The starting design is a nanobody against a ribosomal subunit interface protein from Candidatus Curtissbacteria.

Target: MKVSITAIHLKEFPKAKEYAQSKIESLAKYHPHLEAVNVRLIGKKSHRGQEQDYYCELIIHIPKHRIEILDSERAINKAIDKAIERAKKTLVRYKEKGISKKHKAAIRAKTVRRI

Starting nanobody: QVQLQESGGGLVQAGGSLRLSCAAAGRTDKLHFMGWFRQAPGKEREFVGTMILLRDTTYYADSVKGRFIISRDNAKNTVYLQMNSLKPEDTAVYYCAAGRVFFDSDGEYDYWGQGTQVTVSS

Folding the sequences together gives this model.
Amino acid sequence: MKVSITAIHLKEFPKAKEYAQSKIESLAKYHPHLEAVNVRLIGKKSHRGQEQDYYCELIIHIPKHRIEILDSERAINKAIDKAIERAKKTLVRYKEKGISKKHKAAIRAKTVRRI
Amino acid sequence: QVQLQESGGGLVQAGGSLRLSCAAAGRTDKLHFMGWFRQAPGKEREFVGTMILLRDTTYYADSVKGRFIISRDNAKNTVYLQMNSLKPEDTAVYYCAAGRVFFDSDGEYDYWGQGTQVTVSS
């Protein structure tokens, strides 16, 4: 699994990078063929400059597919946590859909041979 | 928490154009992706295209690339689908979808509109 972590307008990137790295490594348990995970950690002031928002963008490459996740929070580690949790759920659902599609395809192939 | 309403569907001759609109209302501050899916009778719902709202970046299915253009109006929380050079195989119910995940297949989107019919006659 290839990992790339970059930042935009983020003062504490070294610490946030370390946190994101550890969380991304946990994704490998959820899909055996993760090809790459690209992470962008983004700091952005609100339109009126009242608050700083933090974004975590994940681009997840699996064979033949791309998953993109973008979450935001008031703290970068919280944005990372939300994005990673969403990625885990998405990978679990993708794995379950793949099993269901193979099962349905096997049934259709069996039916066609009998007709 | 979010309502999506499509509009602009109708009947058009092959080679013609239509523009669909998707207006978002409610708690839209956490939407990061807004896009379009379509479903023809007897077929699975298929991805058409999406916009990443943070970057104004667009992605399209191969079957519509170069013919369809996604744009938006930030002031109105509205995303558009400009459909050009329409073909009879573009006939479908078109759905707006929005959320925090983009999946280049049929993915899981948080919110869906009720759909608008597009019919392309030869």
């Amino acid at each position: 699994m290839k990992v790339s972590i970059t930042a935009i307008h983020l003062k504490e990137f070294p610490k946030a990078k370390e946190y994101a790295q550890s969380k991304i490594e946990s994704l490998a348990k959820y899909h055996p063929h993760l090809e790459a995970v690209n992470v962008r950690l983004i700091g952005k002031k609100s339109h009126r400059g009242q608050e700083q928002d933090y974004y975590c963008e994940l681009i997840i490459h699996i064979p033949k597919h791309r998953i993109e996740i973008l979450d935001s929070e008031r703290a970068i580690n919280k944005a990372i946590d939300k994005a990673i949790e969403r990625a885990k759920k998405t990978l679990v659902r993708y794995k379950e859909k793949g099993i269901s599609k193979k099962h349905k395809a096997a049934i259709r192939a069996k039916t066609v041979r009998r007709i | 928490q979010v309502q999506l309403q499509e509009s602009g569907g109708g009947l058009v001759q092959a080679g013609g154009s239509l523009r669909l609109s998707c207006a978002a209302a409610g708690r839209t501050d956490k939407l990061h992706f807004m896009g379009w899916f379509r479903q023809a009778p007897g077929k699975e719902r298929e991805f058409v295209g999406t916009m990443i709202l943070l970057r104004d970046t667009t992605y399209y299915a191969d079957s519509v690339k170069g013919r369809f253009i996604i744009s938006r109006d930030n002031a109105k929380n509205t995303v558009y689908l400009q459909m050009n050079s329409l073909k009879p195989e573009d006939t479908a119910v078109y759905y707006c979808a929005a959320g925090r995940v983009f999946f280049d297949s049929d993915g899981e989107y948080d919110y869906w509109g009720q759909g608008t019919q597009v019919t392309v006659s030869s």

The nanobody's CDR3 lies along the target strand from H65 to S72, pairing backbone to backbone with E68 and L70. It also reaches the target helix carrying R86, R93, Y94 and K97, while CDR1 and CDR2 add contacts around the strand. Numbering is sequential along each chain, not by an antibody scheme.

All structures and binding changes here are computed, and none is confirmed by measurement. Each variant is compared with the parent, the best design up to that point.

## Glutamine at 102

Can CDR3 trade an aromatic ring for an amide? F102Q is predicted to diminish binding. The parent's F102 rests against the target's E68 and shares a backbone hydrogen bond with it. The variant cannot be placed reliably, so any role for the ring in steadying this pairing is an inference.

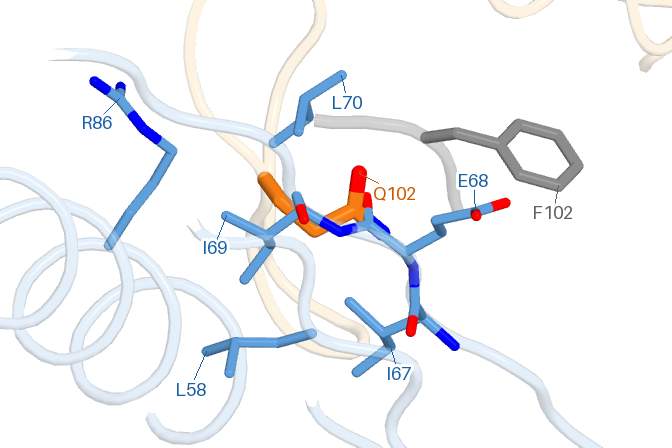
F102Q is overlaid on the parent's pose near target I67, E68 and I69, with the old side chain gray, the new one orange and target residues blue. In every panel, a dashed line is a polar contact in that particular model; the text counts only contacts that most of the models share.

## Leucine at 104

What if a CDR3 acid becomes hydrophobic? With D104L, predicted affinity is lower. The binder's D104 touches and hydrogen-bonds to the target's H65. Leucine has no polar side-chain atoms to offer, a plausible cost, although the variant's pose is too uncertain to tell.

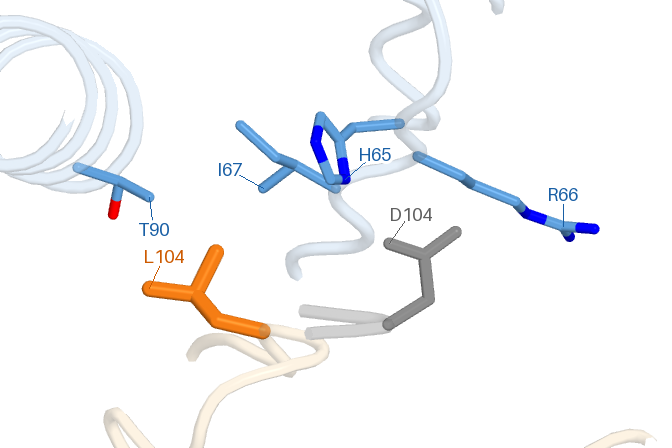
D104L is overlaid on the parent's pose beside target H65, R66 and I67.

## Proline at 33

How does CDR1 respond to proline? F33P ranks worse. The binder's F33 covers target E68, I69 and L70. Proline removes that ring, but also restricts the backbone and eliminates its NH. Without a dependable pose, these effects cannot be separated.

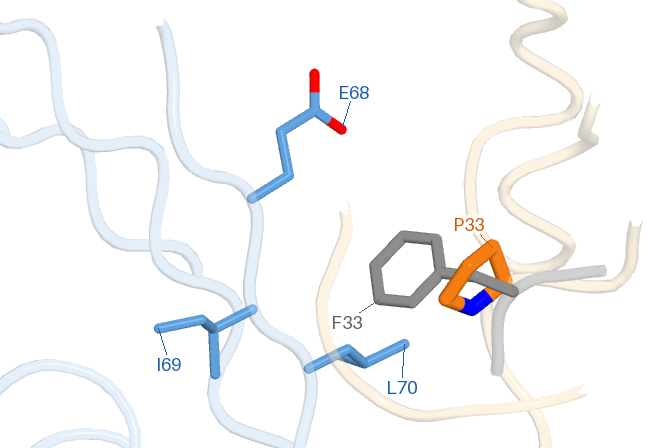
F33P is shown with target E68, I69 and L70.

## Methionine at 103

Could a flexible hydrophobe replace this CDR3 ring? F103M leaves predicted affinity about the same, and the parent stays. The binder's F103 nestles against target H65, I67 and Y94. Methionine keeps I67 and Y94 and exchanges H65 for T90, while binder R100 gains a salt bridge to target D71. A long nonpolar chain apparently fills this space between strand and helix about as well.

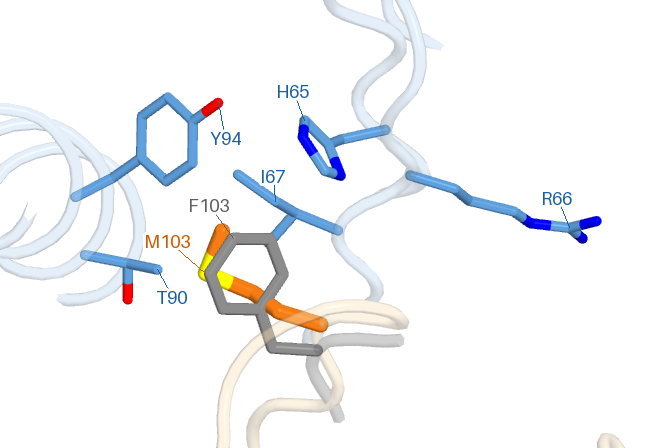
F103M appears among target H65, I67, T90 and Y94.

## Asparagine at 52

What does a polar group do in CDR2? I52N is expected to enhance affinity and becomes the parent. Isoleucine only grazes the target's E68, whereas asparagine hydrogen-bonds to the target's E57. An amide probably suits these acidic neighbors better than a hydrocarbon does. Binder F102 also gains contact with target R66, although the hydrogen bonds from binder K30 to target S72 and binder Y59 to target R66 disappear.

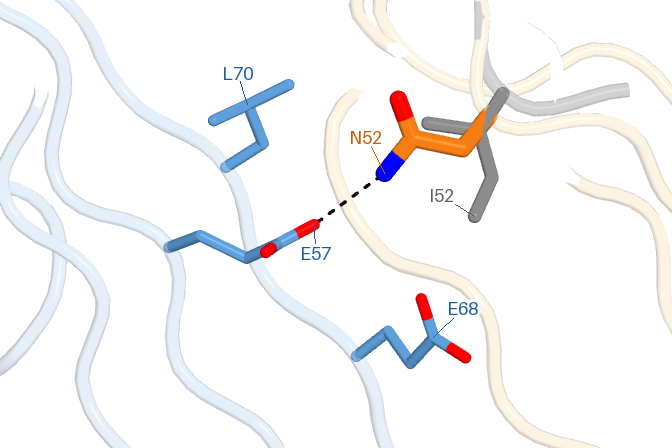
I52N is shown with target E57, E68 and L70.

## Serine at 33

What happens with a small polar residue in CDR1? F33S is predicted to boost binding greatly, and it joins I52N in the parent. Serine gives up the ring's contacts with target E68, I69 and L70 and makes no lasting ones itself.

Its neighbors rearrange. Binder H32 leaves target L70 for E68 and I69, and binder K30 recovers its bond to target S72. Binder N52 releases target E57 and now bonds to E68. Perhaps the ring kept CDR1 from settling against the strand, and serine makes room without the backbone constraints of proline.

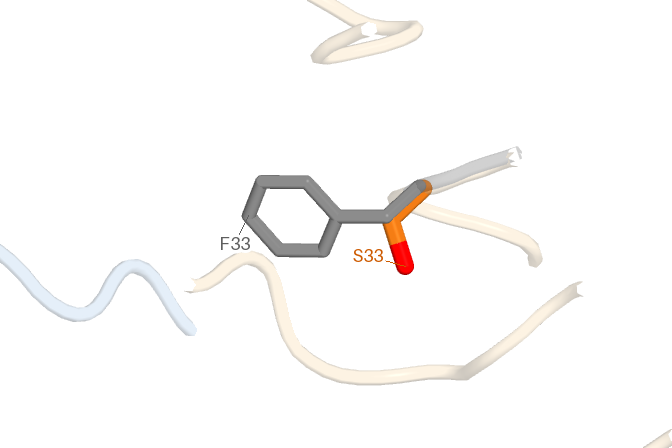
F33S is shown with the old binder overlaid on the new pose and no target residue close enough to draw.

## Methionine at 102

Can methionine stand in for the ring at 102? F102M ranks far worse. It retains the backbone bond and contact with target E68, but the pose shifts. Binder R55 loses its salt bridge to E68, and binder Y59 its hydrogen bond to target R66, which the parent had regained. New bonds from binder H32 and R100 to target L70 evidently do not compensate. The rigid ring may help position the nanobody so that CDR2 can engage.

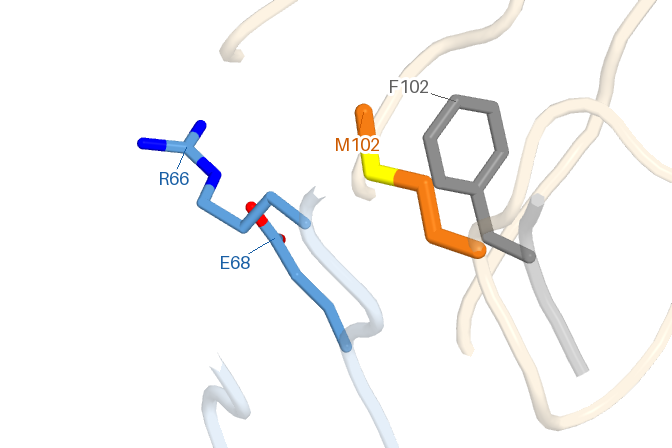
F102M is drawn beside target R66 and E68.

## Serine at 103

How does a short hydroxyl side chain fare between strand and helix? Predicted affinity is lower for F103S. Serine hydrogen-bonds to target Y94 but gives up the ring's packing against H65, I67 and Y94. CDR1 also rearranges, with binder K30 releasing target S72. The new polar bond seems a poor exchange for nonpolar bulk.

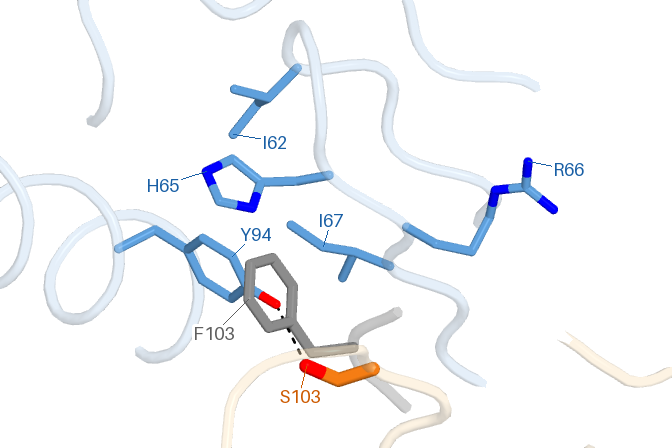
F103S is shown among target I62, H65, I67 and Y94.

## Glutamate at 52

What if the CDR2 amide becomes an acid? N52E is expected to reduce affinity sharply. The binder's N52 hydrogen-bonds to the target's E68, whereas glutamate brings a negative charge close to it. Repulsion is the likely explanation. Binder R55 also stops packing against E68, and binder E108 against target R93.

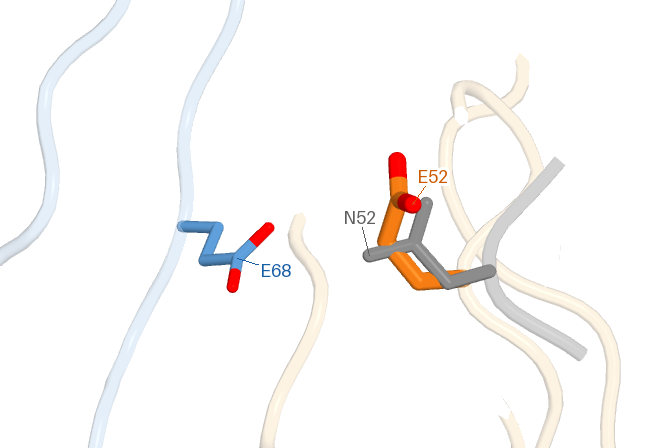
N52E is drawn next to target E68.

## Aspartate at 102

Is there a place for a short acid at 102? F102D ranks much worse. The model finds no trustworthy pose, but aspartate would remove the ring that lies on target E68 and could repel that residue too.

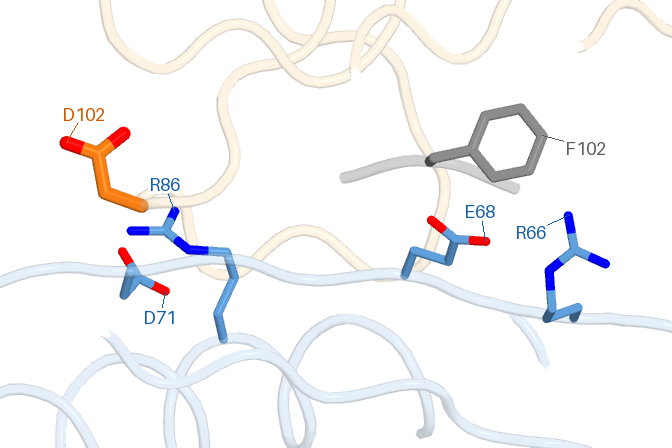
F102D is overlaid on the parent's pose with target R66, E68, D71 and R86.

## Histidine at 104

Could another hydrogen-bonding residue serve at 104? D104H is predicted to diminish binding substantially. In the current parent, D104 touches and hydrogen-bonds to both target H65 and R66, including the R66 backbone. Histidine keeps a bond to that backbone but loses H65, meeting target I67, E68 and Y94 in a different pose. The compact acid may hold CDR3 in its alignment along the strand.

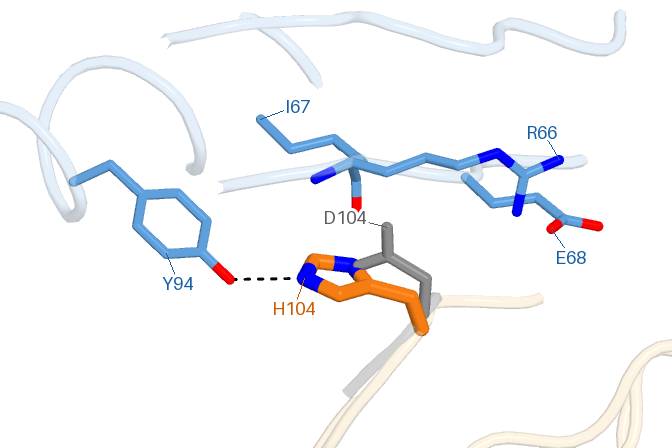
D104H is shown with target R66, I67, E68 and Y94, the old binder overlaid on the new pose.

## Leucine at 32

Would a hydrophobe suit the CDR1 position that touches target I69? H32L gives much lower predicted affinity. Histidine lies against target E68 and I69, while leucine lies against I69 and L70, and binder F103 loses touch with target H65. These modest changes do not readily explain so large a drop.

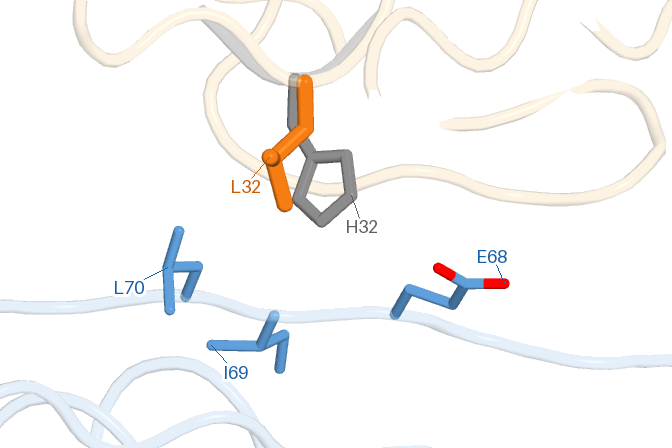
H32L appears beside target E68, I69 and L70.

## Isoleucine at 32

Does a differently branched side chain change the picture? H32I ranks far worse. Isoleucine touches target E68, I69 and L70, but the pose moves, separating binder K30 from target S72 and binder L54 from target L70. Taken with leucine, this suggests that histidine's flat shape or polarity matters more than the extent of hydrophobic contact.

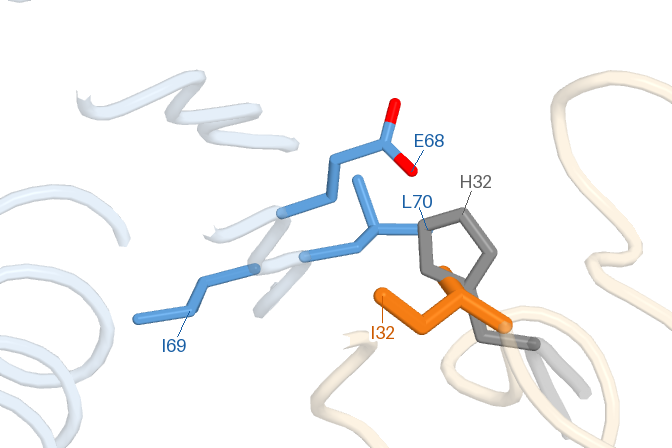
H32I is shown against target E68, I69 and L70.

## Arginine at 103

What about a long, charged side chain at 103? F103R is expected to reduce affinity considerably. No reliable pose emerges. Arginine would bring a charge to where the ring meets target H65, I67 and Y94, and burying it there is probably costly.

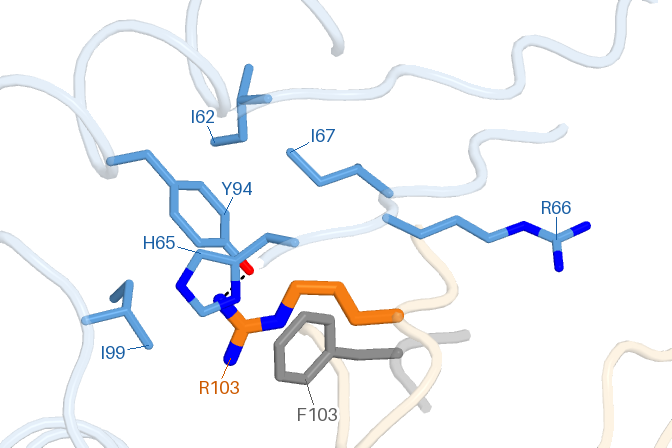
F103R is drawn among target I62, H65, I67 and Y94.

## Proline at 100

What does stiffening CDR3 do? With R100P, predicted affinity is far lower. The binder's R100 sits near the like-charged target R86 but forms a salt bridge with target D71. Proline removes both interactions and may distort the loop, though its uncertain pose leaves the cause open.

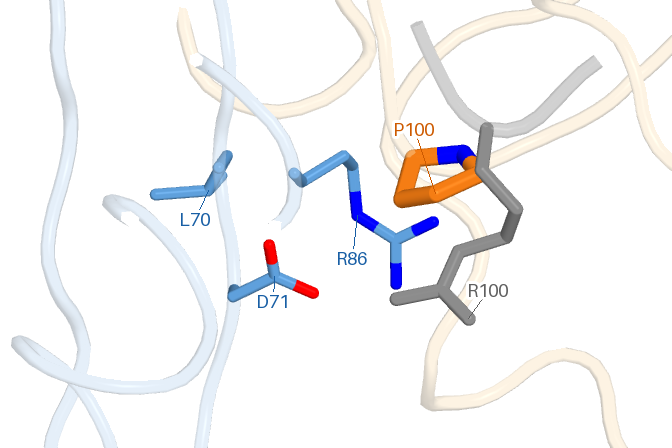
R100P is shown near target L70, D71 and R86.

## Valine at 103

Is a smaller hydrophobe enough at 103? F103V ranks worse. Valine still touches target I67 and Y94, but loses H65 and does not reach T90 as methionine does. Binder S105 and D106 gain polar contacts with the target helix, while binder Y59 releases target R66. Valine probably leaves the space underfilled.

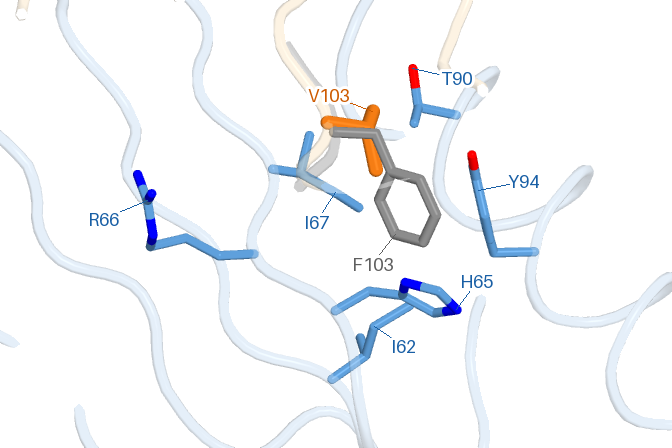
F103V appears among target H65, I67, T90 and Y94.

## Tyrosine at 104

Can 104 accommodate a large ring bearing a hydroxyl? D104Y is predicted to diminish binding severely, and its placement is unresolved. Like leucine and histidine, tyrosine is bulkier than aspartate and lacks its negative charge, so either property could matter beside target H65 and R66.

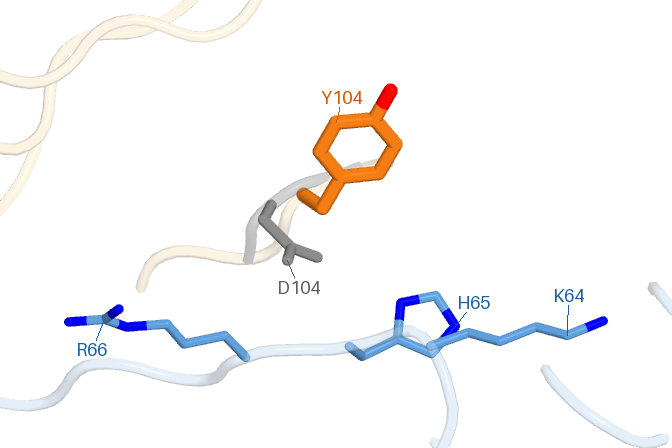
D104Y is shown with target K64, H65 and R66.

## The resulting design

The best design overall carries I52N+F33S. It ranks far better than the start, and its interface is modelled with confidence.

Final nanobody: QVQLQESGGGLVQAGGSLRLSCAAAGRTDKLHSMGWFRQAPGKEREFVGTMNLLRDTTYYADSVKGRFIISRDNAKNTVYLQMNSLKPEDTAVYYCAAGRVFFDSDGEYDYWGQGTQVTVSS

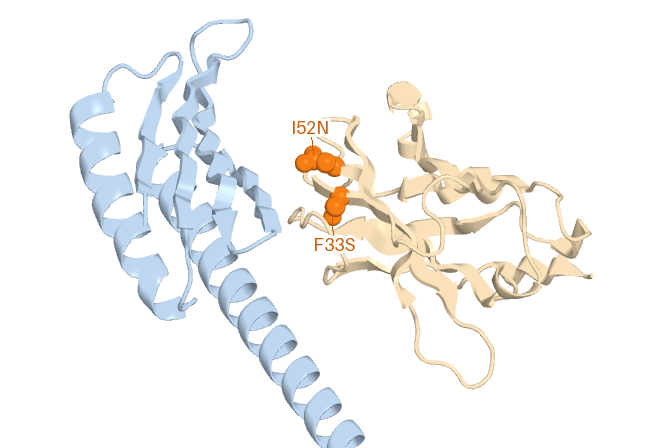
The whole final complex shows the target in pale blue, the binder in pale orange and the side chains that differ from the start as orange spheres.

The predictions favor a binder whose CDR3 follows the target strand from H65 to S72 while touching the adjacent helix. They favor phenylalanine at binder 102 over target E68, a large hydrophobe such as phenylalanine or methionine at 103 against target I67 and Y94, and aspartate at 104 beside target H65 and R66. Binder R100, salt-bridged to target D71, is preferred to proline.

Around this core, they favor histidine at binder 32, a small serine at 33 and a neutral hydrogen-bonding amide at 52. Binder K30, L54, R55, Y59, V101, D106 and E108 also make contacts, but their preferences are untested.

The changes predicted to weaken binding, and so to avoid, are acids near target E68, flexible replacements for the ring at binder 102, small or positively charged residues at 103, bulkier residues at 104, branched hydrophobes at 32, and proline at 33 or 100.